The target was the Peptidase A9 domain of the feline foamy virus Pro-Pol polyprotein.

Target sequence: MDLLKPLTVERKGVKIKGYWDSQADITCVPKDLLQGEEPVRQQNVTTIHGTQEGDVYYVNLKIDGRRINTEVIGTTLDYAIITPGDVPWILKKPLELTIKLDLEEQQGTLLNNSILSKKGKEELKQLFEKYSALWQSWEN

Starting sequence of the 88-residue minibinder: MSDKEADRIRDEMMDKILTTGRAPTYQEVTEAALLMEPDQAVTFARDTMEFVFDGGYKGSPRQKAMAILTIIQGLQKALLREAAAANN

The predicted pose of the binder on its target:
């Protein structure tokens, strides 16, 4: 499937495969690419492979020829996991539909939960309504 | 967190967008939202999405749409995590 095609991720002259992951909170790279870096903080991170606690680093990556600076966590994997926000230039119809469907499901869950006040729930609904036209055009 | 501190976090994100010319990442949004009360996080996302839409981010229409999608995605991830924690 096109959503699973590898991206080329390069750091310090080392090229590896990277996979886009809509469930990734943070981009993950093999620990070996972070040698000599100092972490900027710690956090728990969740990907399709589970939740890990780890040090967070701010690094430069080259992804499909475009350089970014972003926060990453090191893993024992030999490939990268790329969070959607680090590759904002990726606009494919199946990808956009997948994100849209995920957001609609999550909104339903949030509206049925007590974590938001009534006002907060109304604002969340208004955010979706106000901007839904932006991504609805991608269905065509 | 106080509303003043939440506003400071929002203003820092807006300044970063202006300074770098880059849309916020999913992780940046998620982390900012997790520092706030849930209602504050919704307001933060609203303000940041309006900032991006109204020209604070100079991306193409598609880049703006993806940036706005990234912001609401990060908001919802943060809120889902807080909802899960509240059930413990």
């Amino acid at each position: 499937m096109d959503l699973l095609k590898p991206l080329t991720v390069e750091r310090k002259g080392v090229k590896i495969k990277g996979y886009w992951d809509s469930q990734a909170d943070i981009t993950c790279v093999p620990k070996d690419l972070l040698q000599g870096e100092e972490p900027v903080r710690q956090q728990n991170v969740t990907t399709i492979h589970g939740t890990q606690e780890g040090d967070v680093y701010y690094v430069n990556l080259k992804i499909d020829g475009r350089r970014i600076n972003t926060e990453v966590i090191g893993t024992t994997l030999d490939y990268a996991i790329i969070t959607p926000g680090d590759v904002p230039w990726i606009l494919k119809k199946p990808l956009e539909l997948t994100i849209k469907l995920d957001l609609e499901e999550q909104q339903g869950t949030l509206l049925n939960n007590s974590i938001l006040s009534k006002k907060g729930k109304e604002e969340l609904k208004q955010l979706f309504e106000k901007y839904s036209a932006l991504w609805q055009s991608w269905e065509n | 967190m106080s509303d003043k501190e939440a506003d400071r976090i929002r203003d820092e994100m807006m300044d970063k967008i202006l300074t770098t010319g880059r849309a916020p990442t999913y992780q940046e949004v998620t982390e900012a939202a997790l520092l706030m009360e849930p209602d504050q996080a919704v307001t933060f996302a609203r303000d940041t999405m309006e900032f991006v839409f109204d020209g604070g981010y100079k991306g193409s229409p598609r880049q703006k749409a993806m940036a706005i999608l990234t912001i609401i995605q990060g908001l919802q991830k943060a809120l889902l995590r807080e909802a899960a924690a509240a059930n413990n």

All structures and effects on binding described here came from computational prediction, not from laboratory measurement.

In round 1, the L75W variant was predicted to recognize the target less well than the starting design, which remained the parent. L75, on binder helix 4, had only grazed target L124 and L127. With tryptophan there, the binder could not be placed reliably on the target. The bulky indole may not have fitted against the target helix, although no dependable contacts were available to confirm this.

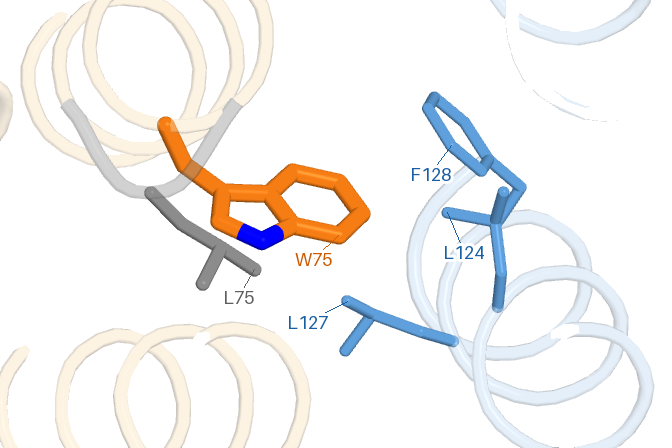
L75W beside target L124, L127 and F128, with the old side chain in gray, the new one in orange and target residues in blue. Each close-up shows one of several predicted models, with close polar atoms joined by dashes; some don't hold up in repeat predictions, and the text doesn't count them.

When L69Y and R81V were introduced together into helix 4 in round 2, predicted affinity held, and neither swap was kept. Binder Y69 still lay against target W135 and W138 but exchanged I99 for L103, while V81 gave up the salt bridge to target D25. The binder shifted, and its R22 paired with D25 instead. This may have compensated, but the effects of the swaps could not be separated.

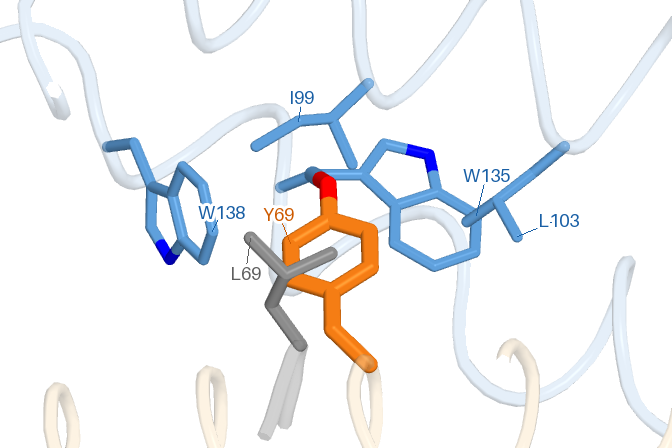
L69Y with target I99, L103, W135 and W138.

With Q73Y in round 3, the binder was expected to bind about as tightly, and the parent was retained. This helix 4 glutamine had rested against target L103, whereas tyrosine contacted target L4 and hydrogen-bonded to its backbone. In the altered pose, binder M13 and K16 reached target I48, but binder F53 left target Y131 and L134, suggesting that gains and losses balanced.

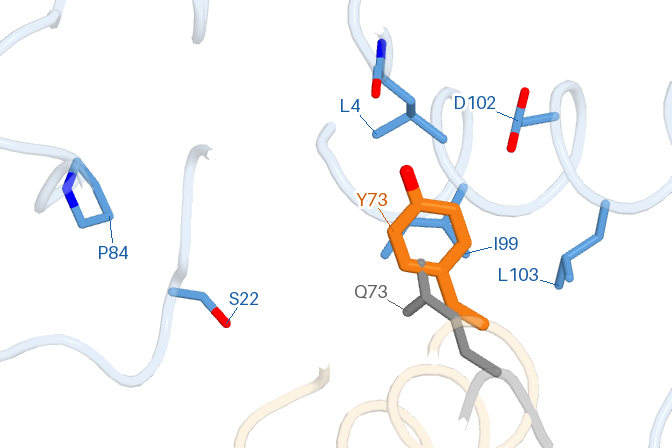
Q73Y among target L4, S22, P84, I99, D102 and L103.

The outcome of A83L in round 4 was a predicted gain in binding. Near the end of helix 4, alanine had touched only target I115. Leucine met both N113 and I115 of that target loop, and the pose adjusted. The longer hydrophobic side chain probably covered surface that a methyl group could not reach. This variant became the parent.

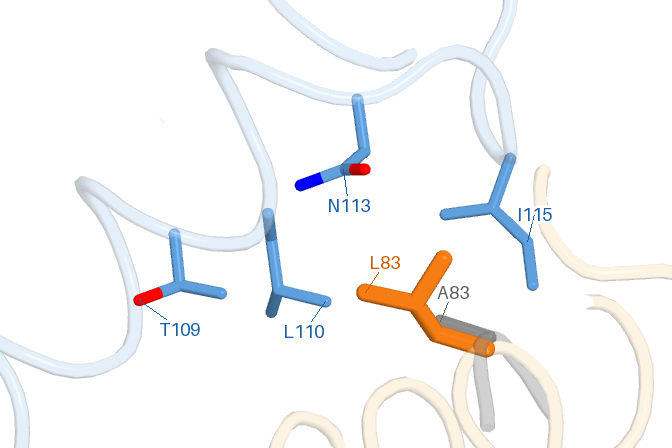
A83L with target T109, L110, N113 and I115, the old binder overlaid on the new pose.

In the T43S variant of round 5, modelled recognition of the target was intact, and the parent stayed unchanged. Serine preserved the hydrogen bond from this helix 3 position to target E123, so the threonine methyl appeared dispensable. The binder also moved, its Q27 gaining contact with target Y58 and its R46 losing the salt bridge to E123.

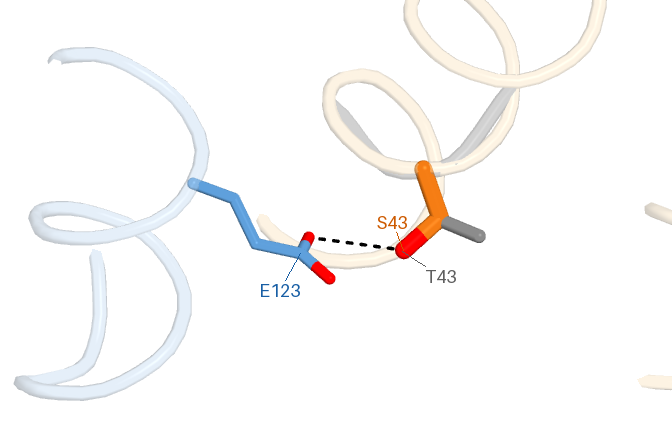
T43S and target E123, with the old binder superposed on the new pose.

Placing T43K at the same position in round 6 lowered predicted affinity slightly, so threonine was kept. Lysine made only marginal contact with target E123, without the hydrogen bond, and binder L83 lost contact with target I115. Taken with the serine result, this suggested that a short hydroxyl side chain suited E123 better than a long, flexible one, even of complementary charge.

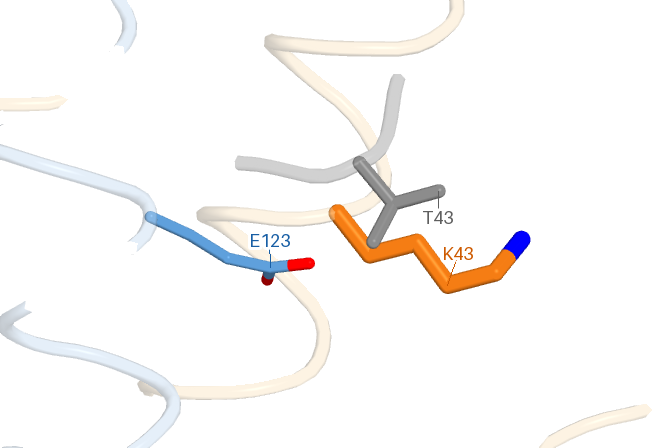
T43K beside target E123.

With T20Y in round 7, binding was expected to be roughly as tight as in the parent, and the swap was set aside. T20, on binder helix 1, had no persistent partner, while tyrosine lay against target Y58 in a shifted pose. Any benefit may have been offset as binder R62 lost its salt bridge to target E96 and binder I72 separated from target L103.

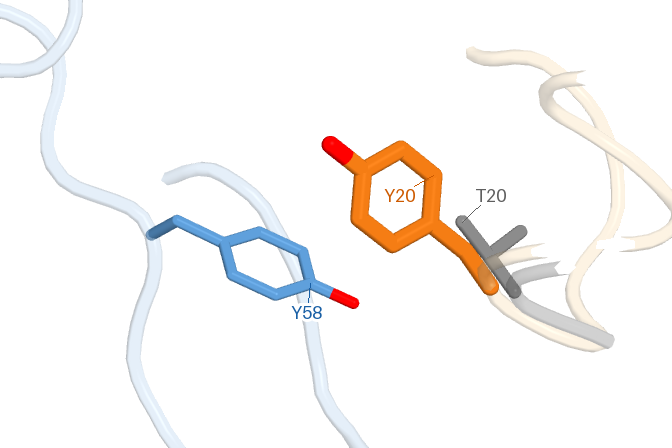
T20Y and target Y58, with the old binder overlaid on the new pose.

Round 8 tested R62T, which produced no real change in computed binding and was not carried forward. The helix 4 arginine had formed a salt bridge with target E96. Threonine instead leaned on target W138 as the binder repositioned. The charge pair therefore seemed replaceable.

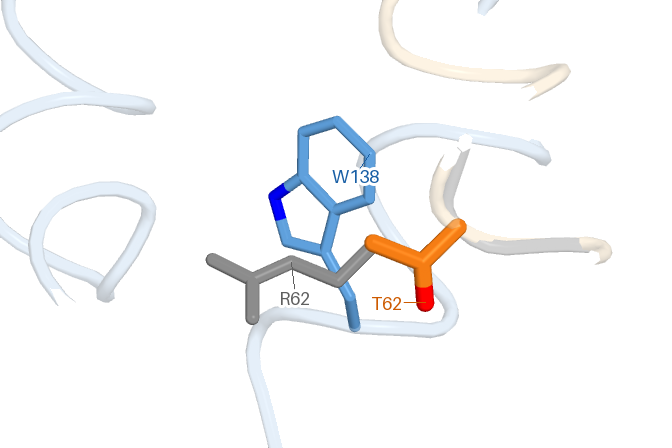
R62T and target W138, with the old binder aligned to the new pose.

In round 9, predicted recognition was preserved in the R22K variant, and the parent was retained. R22, in a binder loop, had paired with target D25, but lysine found no stable partner despite carrying the same charge. Either that salt bridge contributed little, or new contacts from binder Y26 and Q27 to target I48 helped make up for it.

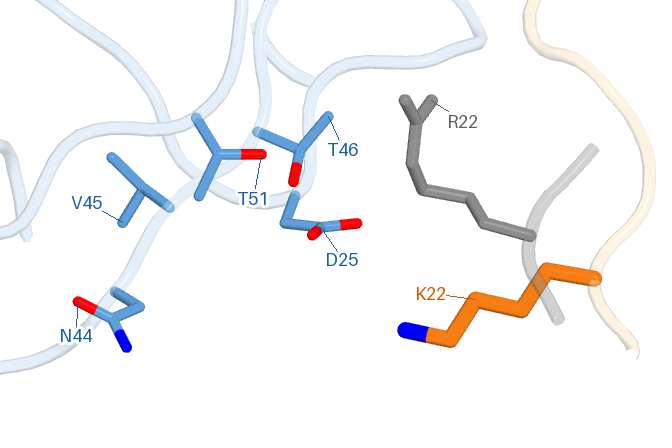
R22K near target D25, N44, V45, T46 and T51.

When Q73M entered the binder in round 10, modelled affinity stayed level, and the swap was not adopted. Methionine kept the glutamine's contact with target L103 and added target W20 and P84. However, the pose moved, separating binder R62 from target E96 and binder I72 from L103. As with tyrosine, a more hydrophobic residue at position 73 brought no net advantage.

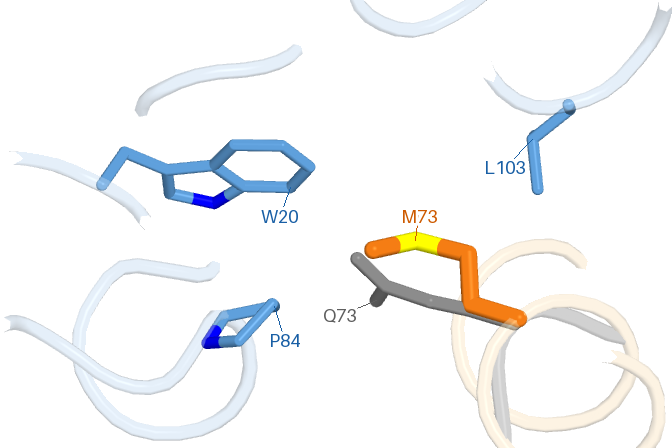
Q73M with target W20, P84 and L103, the old binder superposed on the new pose.

With Y26K in round 11, the binder was expected to bind slightly more tightly, and this variant became the parent. Tyrosine and lysine at this helix 2 position both merely brushed target Q23. The contacts did not explain the small gain.

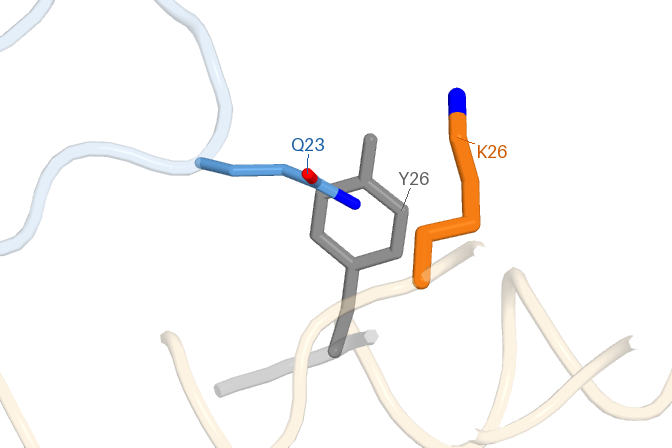
Y26K beside target Q23.

The result of E82K in round 12 was essentially unchanged predicted binding, and glutamate was kept. On helix 4, E82 had scarcely reached target I115, whereas lysine settled against it, presumably through its aliphatic stem. The neighboring binder residue L83 lost its own contact with I115, so one interaction may simply have replaced another.

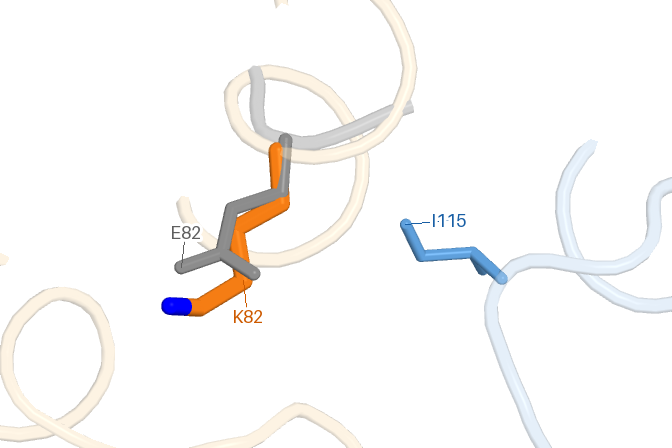
E82K and target I115, with the old binder overlaid on the new pose.

In the M49I variant of round 13, computed recognition was comparable to that of the parent, which stayed in place. Both side chains bridged from helix 3 to target L127 and Y131. Some other packing was lost, including that of binder R46 against L127, but the site appeared to accept either a flexible or a branched hydrophobic residue.

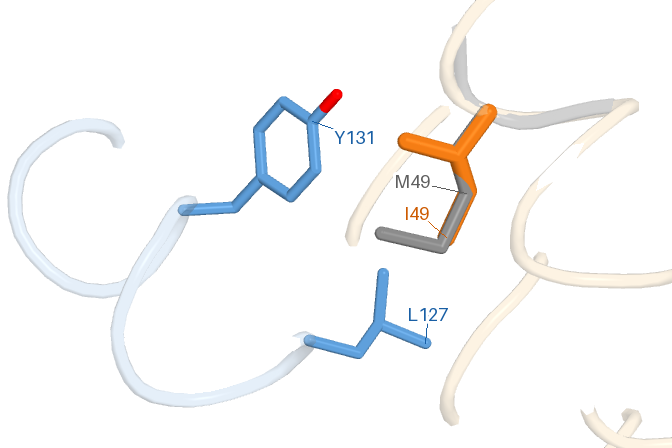
M49I with target L127 and Y131, the old binder aligned to the new pose.

When V42I was introduced in round 14, predicted affinity fell, and valine was retained. V42, on helix 3, had fitted against target L116 and E123, and isoleucine additionally touched target G120. Around it, binder P38 left target I115, binder D39 lost its hydrogen bond to the target S117 backbone, and binder T43 lost its bond to E123. The extra carbon probably wedged apart a closely fitted region.

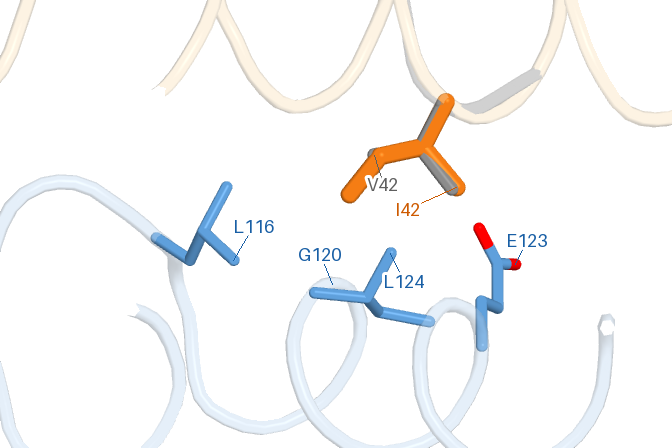
V42I with target L116, G120, E123 and L124, the old binder superposed on the new pose.

With E50D in round 15, the binder was expected to hold the target about as tightly, and the parent was unchanged. The shorter acid on helix 3 maintained the salt bridge to target K130 and added a hydrogen bond to target Y131. A carboxylate of either length seemed adequate opposite this lysine.

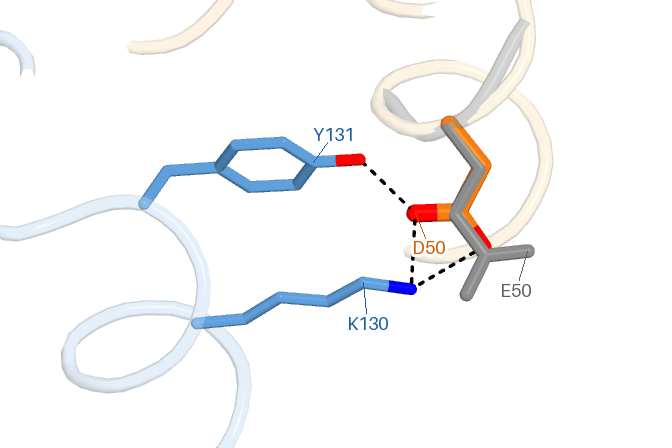
E50D with target K130 and Y131, the old binder overlaid on the new pose.

Round 16 combined I68T and L80M on helix 4, and the outcome was a gain in predicted binding. Threonine kept the isoleucine's contact with target Y131 and added a hydrogen bond to target W135, whose indole NH offers a polar partner within an aromatic patch. Methionine covered target Q106, T109 and L110, as leucine had. The pose shifted, and binder Q76 gained packing against Q106. The new hydrogen bond was a plausible contributor, but neither swap was tested alone, so the credit could not be assigned. Both passed into the new parent.

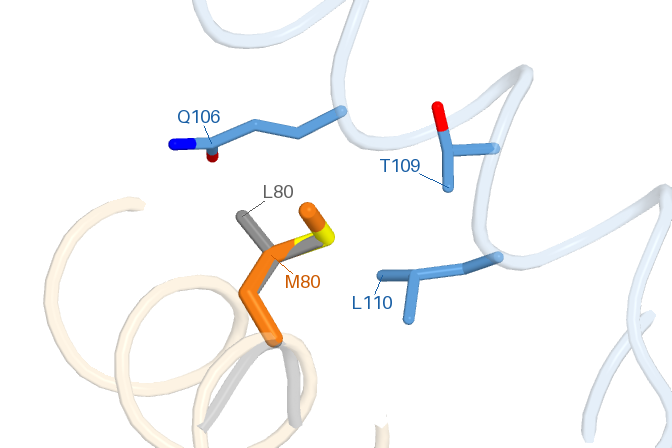
L80M with target Q106, T109 and L110, the old binder aligned to the new pose.

In round 17, the variant carrying L35K and I72F was predicted to recognize the target about as well as the parent, and neither swap was kept. Binder position 35, on helix 2, made no lasting contact with either side chain. On helix 4, phenylalanine retained the isoleucine's contacts with target L103, L127, F128 and W135 and extended to L124. Binder V42, A65 and Q76 lost packing against target L116, L134 and Q106, respectively, which may have cancelled any benefit from the larger ring.

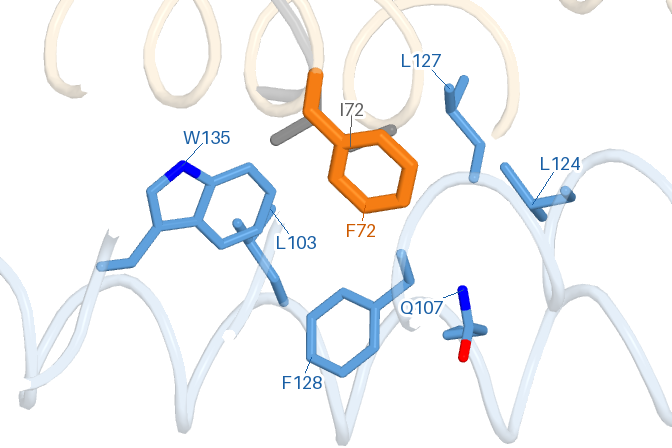
I72F among target L103, Q107, L124, L127, F128 and W135, the old binder superposed on the new pose.

The best design overall was the round 16 variant, carrying Y26K, I68T, L80M and A83L. It ranked far above the starting design in predicted binding, and its interface was modelled with moderate confidence.

Final sequence: MSDKEADRIRDEMMDKILTTGRAPTKQEVTEAALLMEPDQAVTFARDTMEFVFDGGYKGSPRQKAMATLTIIQGLQKALMRELAAANN

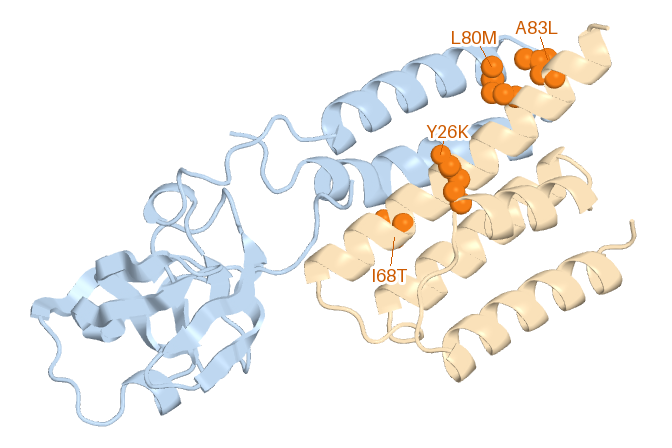
The whole final complex, with the target in pale blue, the binder in pale orange and side chains that differ from the start as orange spheres.

The predictions favored an interface carried by binder helices 3 and 4. On helix 4, hydrophobic L69 and I72 together covered target I99, L103, L127, F128 and W135, while Q76 hydrogen-bonded to target Q106 and the L103 backbone. Binder L79, M80 and L83 continued the nonpolar surface toward target L110, I115 and L116, with leucine preferred over alanine at 83. A small hydroxyl residue at 68, facing target W135, was favored in combination with methionine at 80. On helix 3, the preferred pattern was a compact valine at 42, threonine or serine at 43 for target E123, methionine or isoleucine at 49, and an acid at 50 for target K130. Binder D39 bonded to target S117, R46 paired with target E123, and F53 lay against target Y131 and L134, although these positions, like 76 and 79, were never varied.

The predictions disfavored added bulk in the form of tryptophan at binder position 75 or isoleucine at 42 and, more mildly, lysine at 43. Outside the main interface, lysine was slightly preferred to tyrosine at 26 for no evident structural reason. New contacts from positions 20, 73 and 82 came with losses elsewhere and gave no net predicted gain, so the models favored filling open surface while preserving the close fit of both helices.